Side-chain swaps in a minibinder against a PIN domain protein

A tryptophan stood out on one strand of the target, with a pair of arginines nearby and a helix forming the other part of the site. The target was a PIN domain-containing protein from Methanobacteriaceae, and its partner was an 89-residue, three-helix minibinder. Every structure and change in binding here was computed, and none was measured in the lab.

The target sequence: MEKTYKILDASAFINGFEPNDNLNYTVPEITYEVKDLKSKIHLDQIISDGKLIIKSPSEFYVNKLDNIISESGDDLRLSYPDRQLLSLALEINDLNGSAIVLSDDYSIQNVLKILNIPFNSIITKGINQVYNWVKTCEGCKKEYPADYPEDVCEICGSKIFKRRIRN

The starting binder, our first baseline: NEAERRHKAFIRKLLGELKDAIQELKDHPDNPENDELIGETDLAIRTTRKYLKKLDPNDPEVKAWAKELKADVKEYERVDREDIERKNQ

Predicted structure:
Amino acid sequence: MEKTYKILDASAFINGFEPNDNLNYTVPEITYEVKDLKSKIHLDQIISDGKLIIKSPSEFYVNKLDNIISESGDDLRLSYPDRQLLSLALEINDLNGSAIVLSDDYSIQNVLKILNIPFNSIITKGINQVYNWVKTCEGCKKEYPADYPEDVCEICGSKIFKRRIRN
Amino acid sequence: NEAERRHKAFIRKLLGELKDAIQELKDHPDNPENDELIGETDLAIRTTRKYLKKLDPNDPEVKAWAKELKADVKEYERVDREDIERKNQ
Repeated sequence: MEKTYKILDASAFINGFEPNDNLNYTVPEITYEVKDLKSKIHLDQIISDGKLIIKSPSEFYVNKLDNIISESGDDLRLSYPDRQLLSLALEINDLNGSAIVLSDDYSIQNVLKILNIPFNSIITKGINQVYNWVKTCEGCKKEYPADYPEDVCEICGSKIFKRRIRN
Repeated sequence: NEAERRHKAFIRKLLGELKDAIQELKDHPDNPENDELIGETDLAIRTTRKYLKKLDPNDPEVKAWAKELKADVKEYERVDREDIERKNQ
């Protein structure tokens, strides 16, 4: 039975990718690019749930990729983590079954076209949000936008306070 | 088991990150990025609670972490309240 393996770029973890199976892969170098606390928590949660495999490509596939991208000139646009990720995608697609790469990066996508490996853009669906502020009337509880210029409610005349919306 | 070990490792990491975030908020109360860090701190707290619930509540390590989280949440709530008060002035 042929399986489809998802190869995840850093933007997957930043944009809140939610795995629904155990066939998700990335390279160590991509995990090092995830720096903000929210995205690190998301990455570590996926690891904790056993839904992500962190694996380095073999040197054979690193060299194979390097030869292909030298000929096309794309090597000038790719970082070392990108090369590792693409090498892993090439290896998995060649040896294990079908690979699909999840990335919004044009440089990665252009190489994937050359390799004839499918890719999808990452659709953001995070439950992680930056806190929002609102203004709330103490008396009647009417809510106002955070940038509402007054401190007095237009309905009842009570004071309006800023407060933080919590998840 | 292996899932238990992974969950414990994650909780240790979360508690460390939570303490670091709380300390950053205390050290730099006028940092313009505080709203984002406060949101991330809330996420760390919620996530720590979620994963503690997956473990045996009678495990001494789990009990110690639950006490540690409770103390950290109390300190964080004080820091968050002070931040809201400053922003209402």

We begin with E to A at binder position 40. Against the baseline, this variant was predicted to bind tighter. On helix 2, E40 had rested against the target's L37 and K38 and hydrogen-bonded to the K38 backbone, but it also sat near the target's D36. Alanine gave up the bond and kept the packing, so relief from charge repulsion probably outweighed the loss. The binder's H7 also gained a hydrogen bond to the backbone of target S48. This became the baseline.

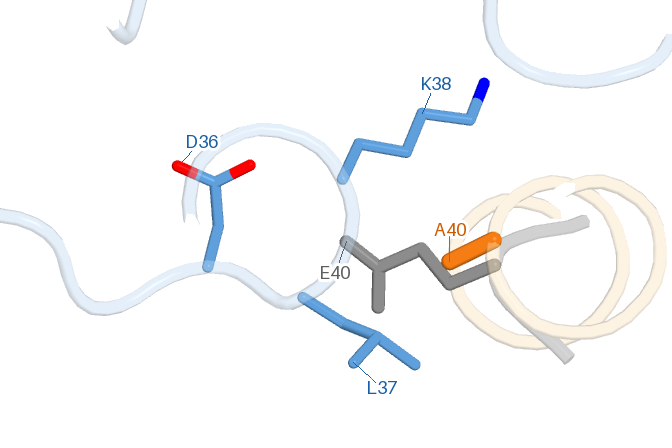
E to A at position 40 beside target D36, L37 and K38, with the old side chain gray, the new one orange and target residues blue. Only one of the repeated predictions is pictured each time, with dashes for its possible hydrogen bonds; some don't hold up in repeat predictions, and the text doesn't count them.

Next came R to K at position 6, on helix 1. With this swap, the target was expected to be held far more weakly. R6 had leaned on the target's S48 and hydrogen-bonded to its backbone, whereas the variant could not be placed reliably. Positive charge alone was apparently no substitute for arginine's reach and bonding geometry.

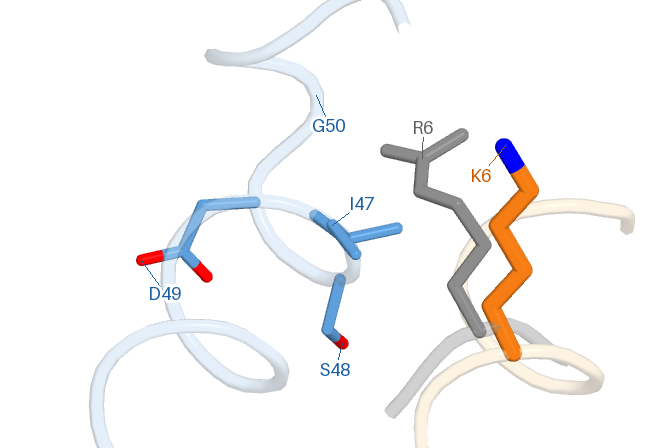
R to K at position 6, with target I47, S48, D49 and G50.

On helix 2, I to F at position 38 with L to Q at position 43 had a roughly neutral influence on predicted binding. Position 38 kept the target's R164 but lost Y131, while position 43 kept the target's I41 but lost K38. New packing elsewhere, against target D44 and N132, may have compensated. The baseline stayed.

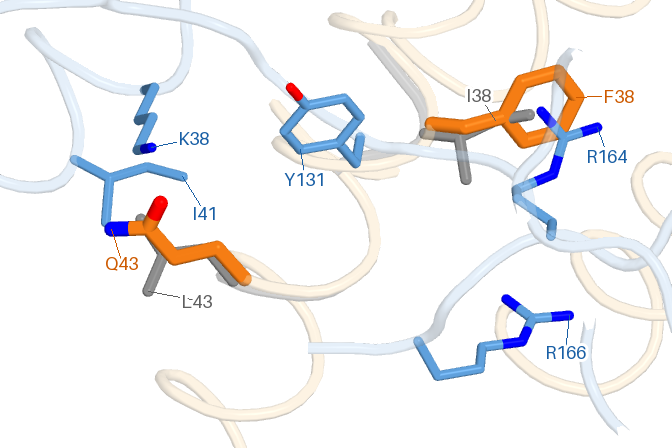
I to F at position 38 and L to Q at position 43, with target K38, I41, Y131 and R164.

For L to M at position 14 and A to N at position 21, both on helix 1, the direction of predicted binding was sharply downward. Methionine met the target's I41 as leucine had, but asparagine lost alanine's glancing contact with target L37. The binder's E17, I38 and A40 each lost a packing partner too, suggesting a disturbed fit that neither swap alone could be blamed for.

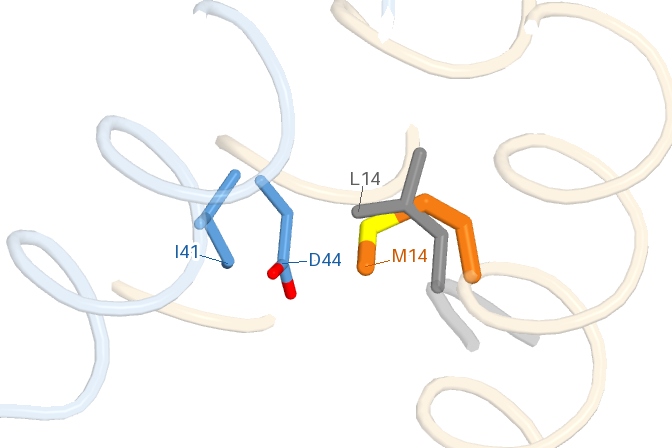
L to M at position 14, with target I41 and D44.

The variant with I to M at position 38 and L to E at position 43 was classed, by prediction, as affinity-reducing. Packing against the target's Y131 and K38 disappeared, while R164 and I41 stayed covered. The earlier neutral pair had lost the same contacts, so those losses did not explain the difference. Perhaps a charge beside the target's greasy I41 cost more than glutamine had.

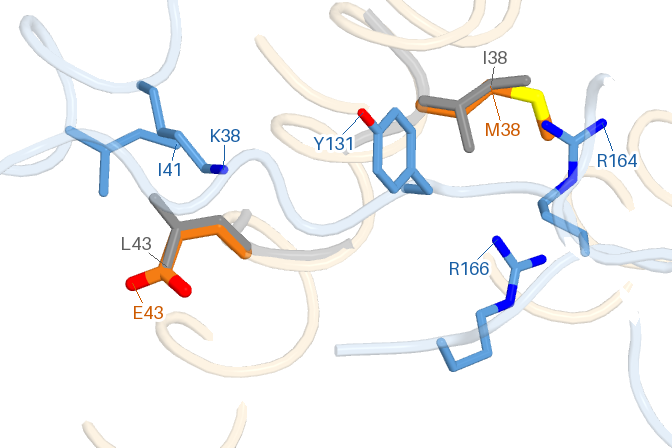
I to M at position 38 and L to E at position 43, with target K38, I41, Y131 and R164.

For the modelled complex, R to K at position 6 with F to L at position 10 was a strongly affinity-reducing change. Lysine only grazed the target's I47 and S48, without arginine's backbone bond. On helix 1, F10 had spanned the target's D44, Q45 and S48, and leucine missed Q45. Since the lysine swap had been damaging by itself, leucine's share was uncertain.

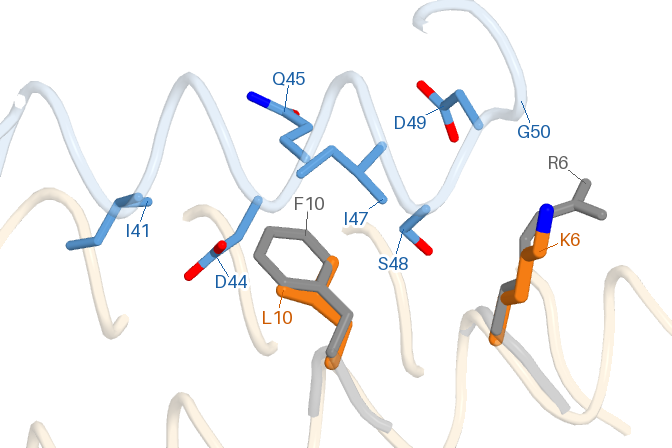
R to K at position 6 and F to L at position 10, with target D44, Q45, I47 and S48.

Then came F to K at position 10, alone. Compared with the baseline, it was predicted to bind far more weakly. No dependable arrangement of the complex emerged. A flexible, charged chain presumably could not replace the broad ring lying across the target helix, even with the target's acidic D44 close by.

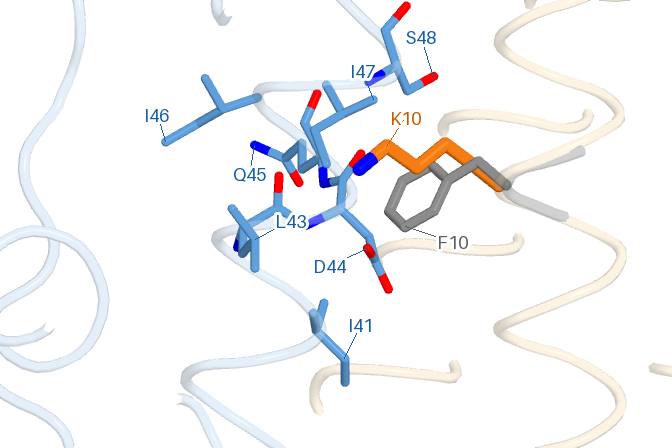
F to K at position 10, laid onto the earlier design's pose, with target D44, Q45 and S48.

With A to T at position 40 and E to R at position 85, the expected hold on the target was much weaker. A40 had nestled against target L37 and K38, while E85, on helix 3, had made no lasting contact. Crowding by the branched threonine was plausible, but the variant had no trustworthy placement and the swaps were not separated.

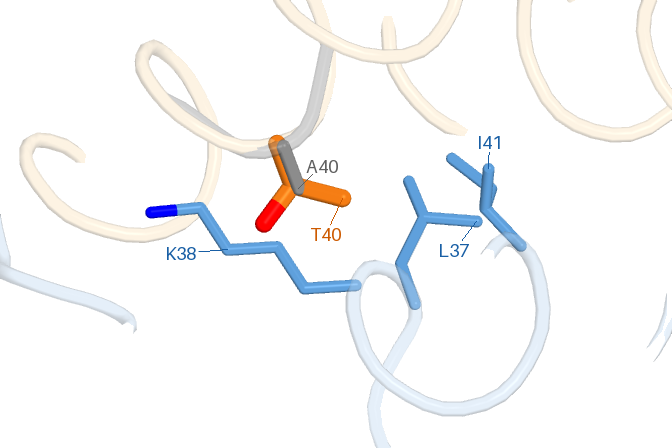
A to T at position 40, laid onto the earlier design's pose, with target L37, K38 and I41.

Together, R to L at position 6, A to F at position 21, D to F at position 35 and A to E at position 40 strongly disfavored predicted binding. Where this binder sat was unresolved. The swaps removed the arginine bonding to target S48, restored the acid near target D36 and added bulk near target L37. They also removed D35 from helix 2, with its hydrogen bond to the target's W133 and salt bridge to R164. Any of these could have mattered.

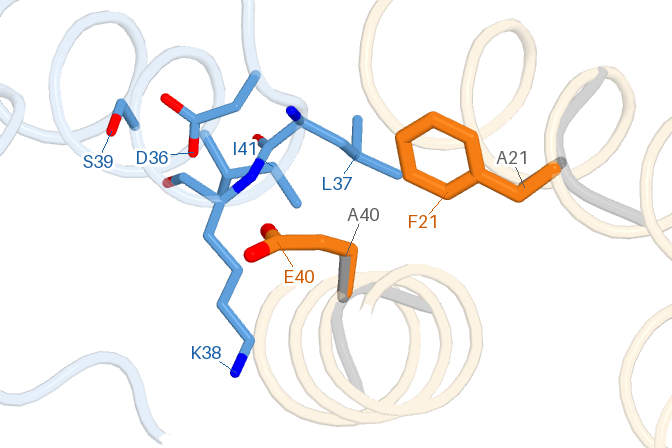
A to E at position 40 and A to F at position 21, laid onto the earlier design's pose, with target D36, L37 and K38.

Another variant combined A to S at position 21, Y to L at position 51, I to W at position 84 and N to W at position 88. Predicted binding went steeply downward, with no convincing complex. Y51 had hydrogen-bonded to target D49, which leucine's side chain cannot do. On helix 3, I84 had touched target W133 and R164, and N88 had touched target F161 and K162. Tryptophans may have been too large there.

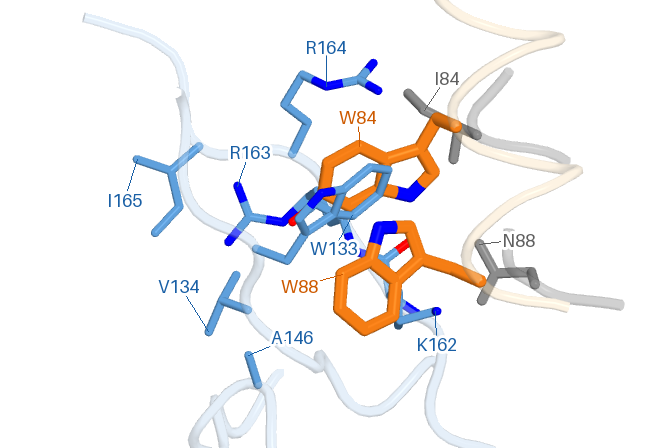
I to W at position 84 and N to W at position 88, laid onto the earlier design's pose, with target W133, K162 and R164.

Back on helix 2, E to K at position 36 with T to S at position 41 was computed to be affinity-enhancing. E36 had touched the target's V130 but lay near its D36, and lysine made no persistent contact. Serine brushed target L37 just as threonine had. Removing another acid near D36 was a likely explanation, though neither swap was tested alone and contacts around target R166 also shifted. Both swaps joined the baseline.

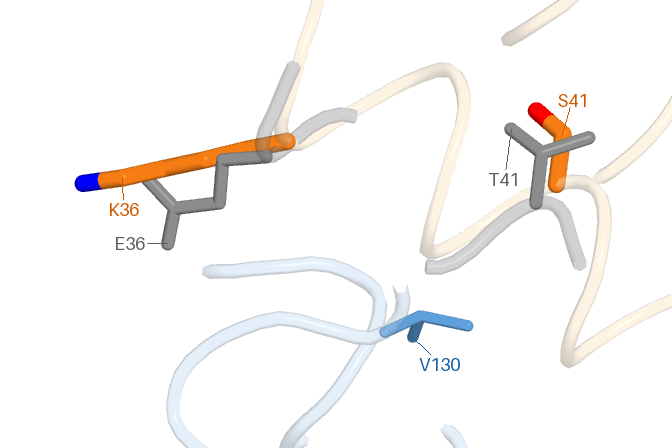
E to K at position 36 and T to S at position 41, with target V130.

In the modelled complex, E to Y at position 17 with I to F at position 38 was about affinity-neutral. On helix 1, E17 had touched target L37 while facing the like charge of D44. Tyrosine kept L37, reached I41 and hydrogen-bonded to D44. However, F38 lost target Y131, and the binder's K13 and A40 lost some packing, possibly cancelling the gain. The baseline was unchanged.

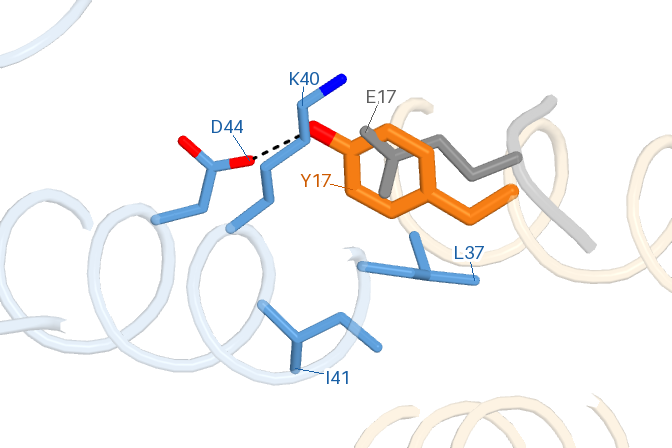
E to Y at position 17, with target L37, K40, I41 and D44.

So how did K to F at position 13 with L to F at position 43 compare with the baseline? Predicted binding was far weaker, and the binder found no credible position. On helix 1, K13 had formed a salt bridge with target D44, which phenylalanine cannot make. L43 had fitted against target K38 and I41, where a rigid ring may have been too bulky.

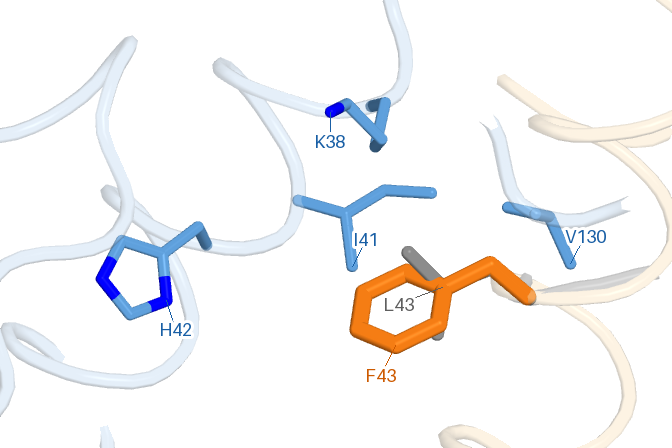
L to F at position 43, laid onto the earlier design's pose, with target K38, I41, H42 and V130.

E to Y at position 17 and I to F at position 38 then returned, alongside L to F at position 69 and E to R at position 85. With these adopted, the target was expected to be held more tightly. Y17 again bonded to target D44, now lying against K40 as well as L37 and I41, and F38 met target R164. The two helix 3 swaps distinguished this variant from the neutral pair, yet neither position steadily touched the target before or after, so their effect was presumably indirect. All four were carried forward.

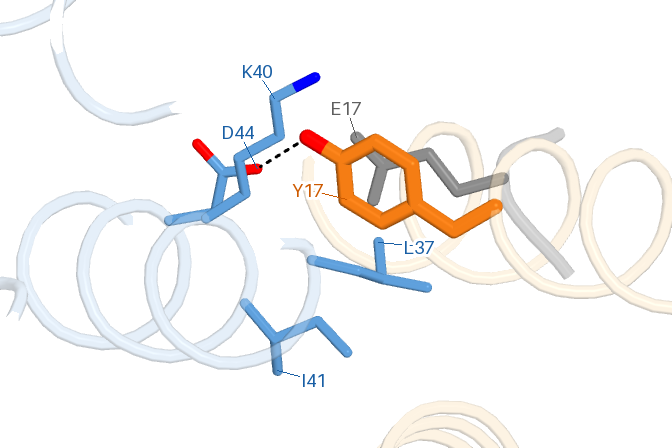
E to Y at position 17, shown with target L37, K40, I41 and D44.

Next, F to L at position 38, D to H at position 42, A to P at position 44 and I to E at position 84 together strongly disfavored predicted binding. Position 38 traded the target's R164 for Y131. Histidine also met target Y131, with a hydrogen bond, but lost aspartate's salt bridge to target R166. E84 stayed against target W133 and gained its own bridge to R166, while proline pressed on target I41, which alanine had only skimmed. These contacts did not readily explain so large a drop. Proline may have distorted helix 2, though no swap was tested alone. The baseline stayed.

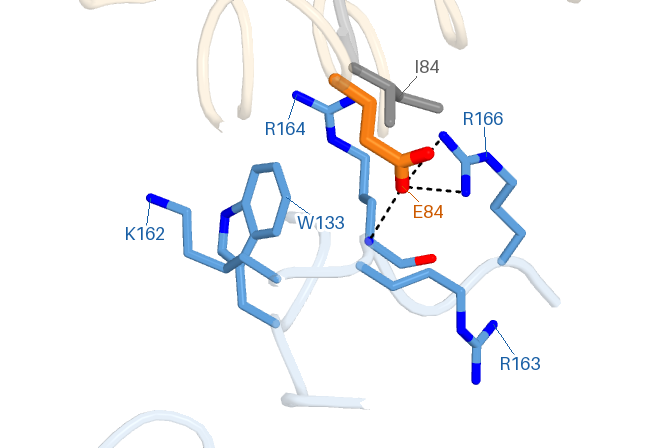
I to E at position 84, with target W133, K162, R163, R164 and R166.

The best design overall was therefore the variant carrying Y17, K36, F38, A40, S41, F69 and R85, with predicted binding far better than the start.

The final sequence: NEAERRHKAFIRKLLGYLKDAIQELKDHPDNPENDKLFGASDLAIRTTRKYLKKLDPNDPEVKAWAKEFKADVKEYERVDREDIRRKNQ

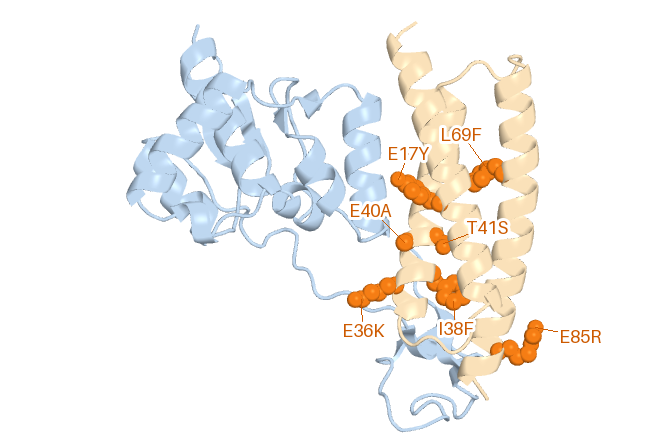
The whole final complex, with the target pale blue, the binder pale orange and side chains that differ from the start as orange spheres.

So what did this target want? Along its helix, the predictions favored a binder with arginine at 6 to bond to S48 and phenylalanine at 10 to cover D44, Q45 and S48, both supported by single swaps. The best design also offered K13 and Y17 to target D44, leucines at 14 and 43 to target I41, and Y51 to target Q45 and D49, although the evidence there came from combined swaps.

Around the target's W133, the favored binder supplied a hydrogen bond from D35 and packing from I84 and K87, with N88 bonding to the backbone of target K162. Its acids at 35, 42, 80 and 83 paired with the target's R164 or R166. Near target D36, by contrast, the predictions favored avoiding acids, with a small alanine at binder position 40 and probably no glutamate at 36. More tentatively, they argued against an acid or a ring at 43, a proline at 44 and very bulky side chains at 84 and 88.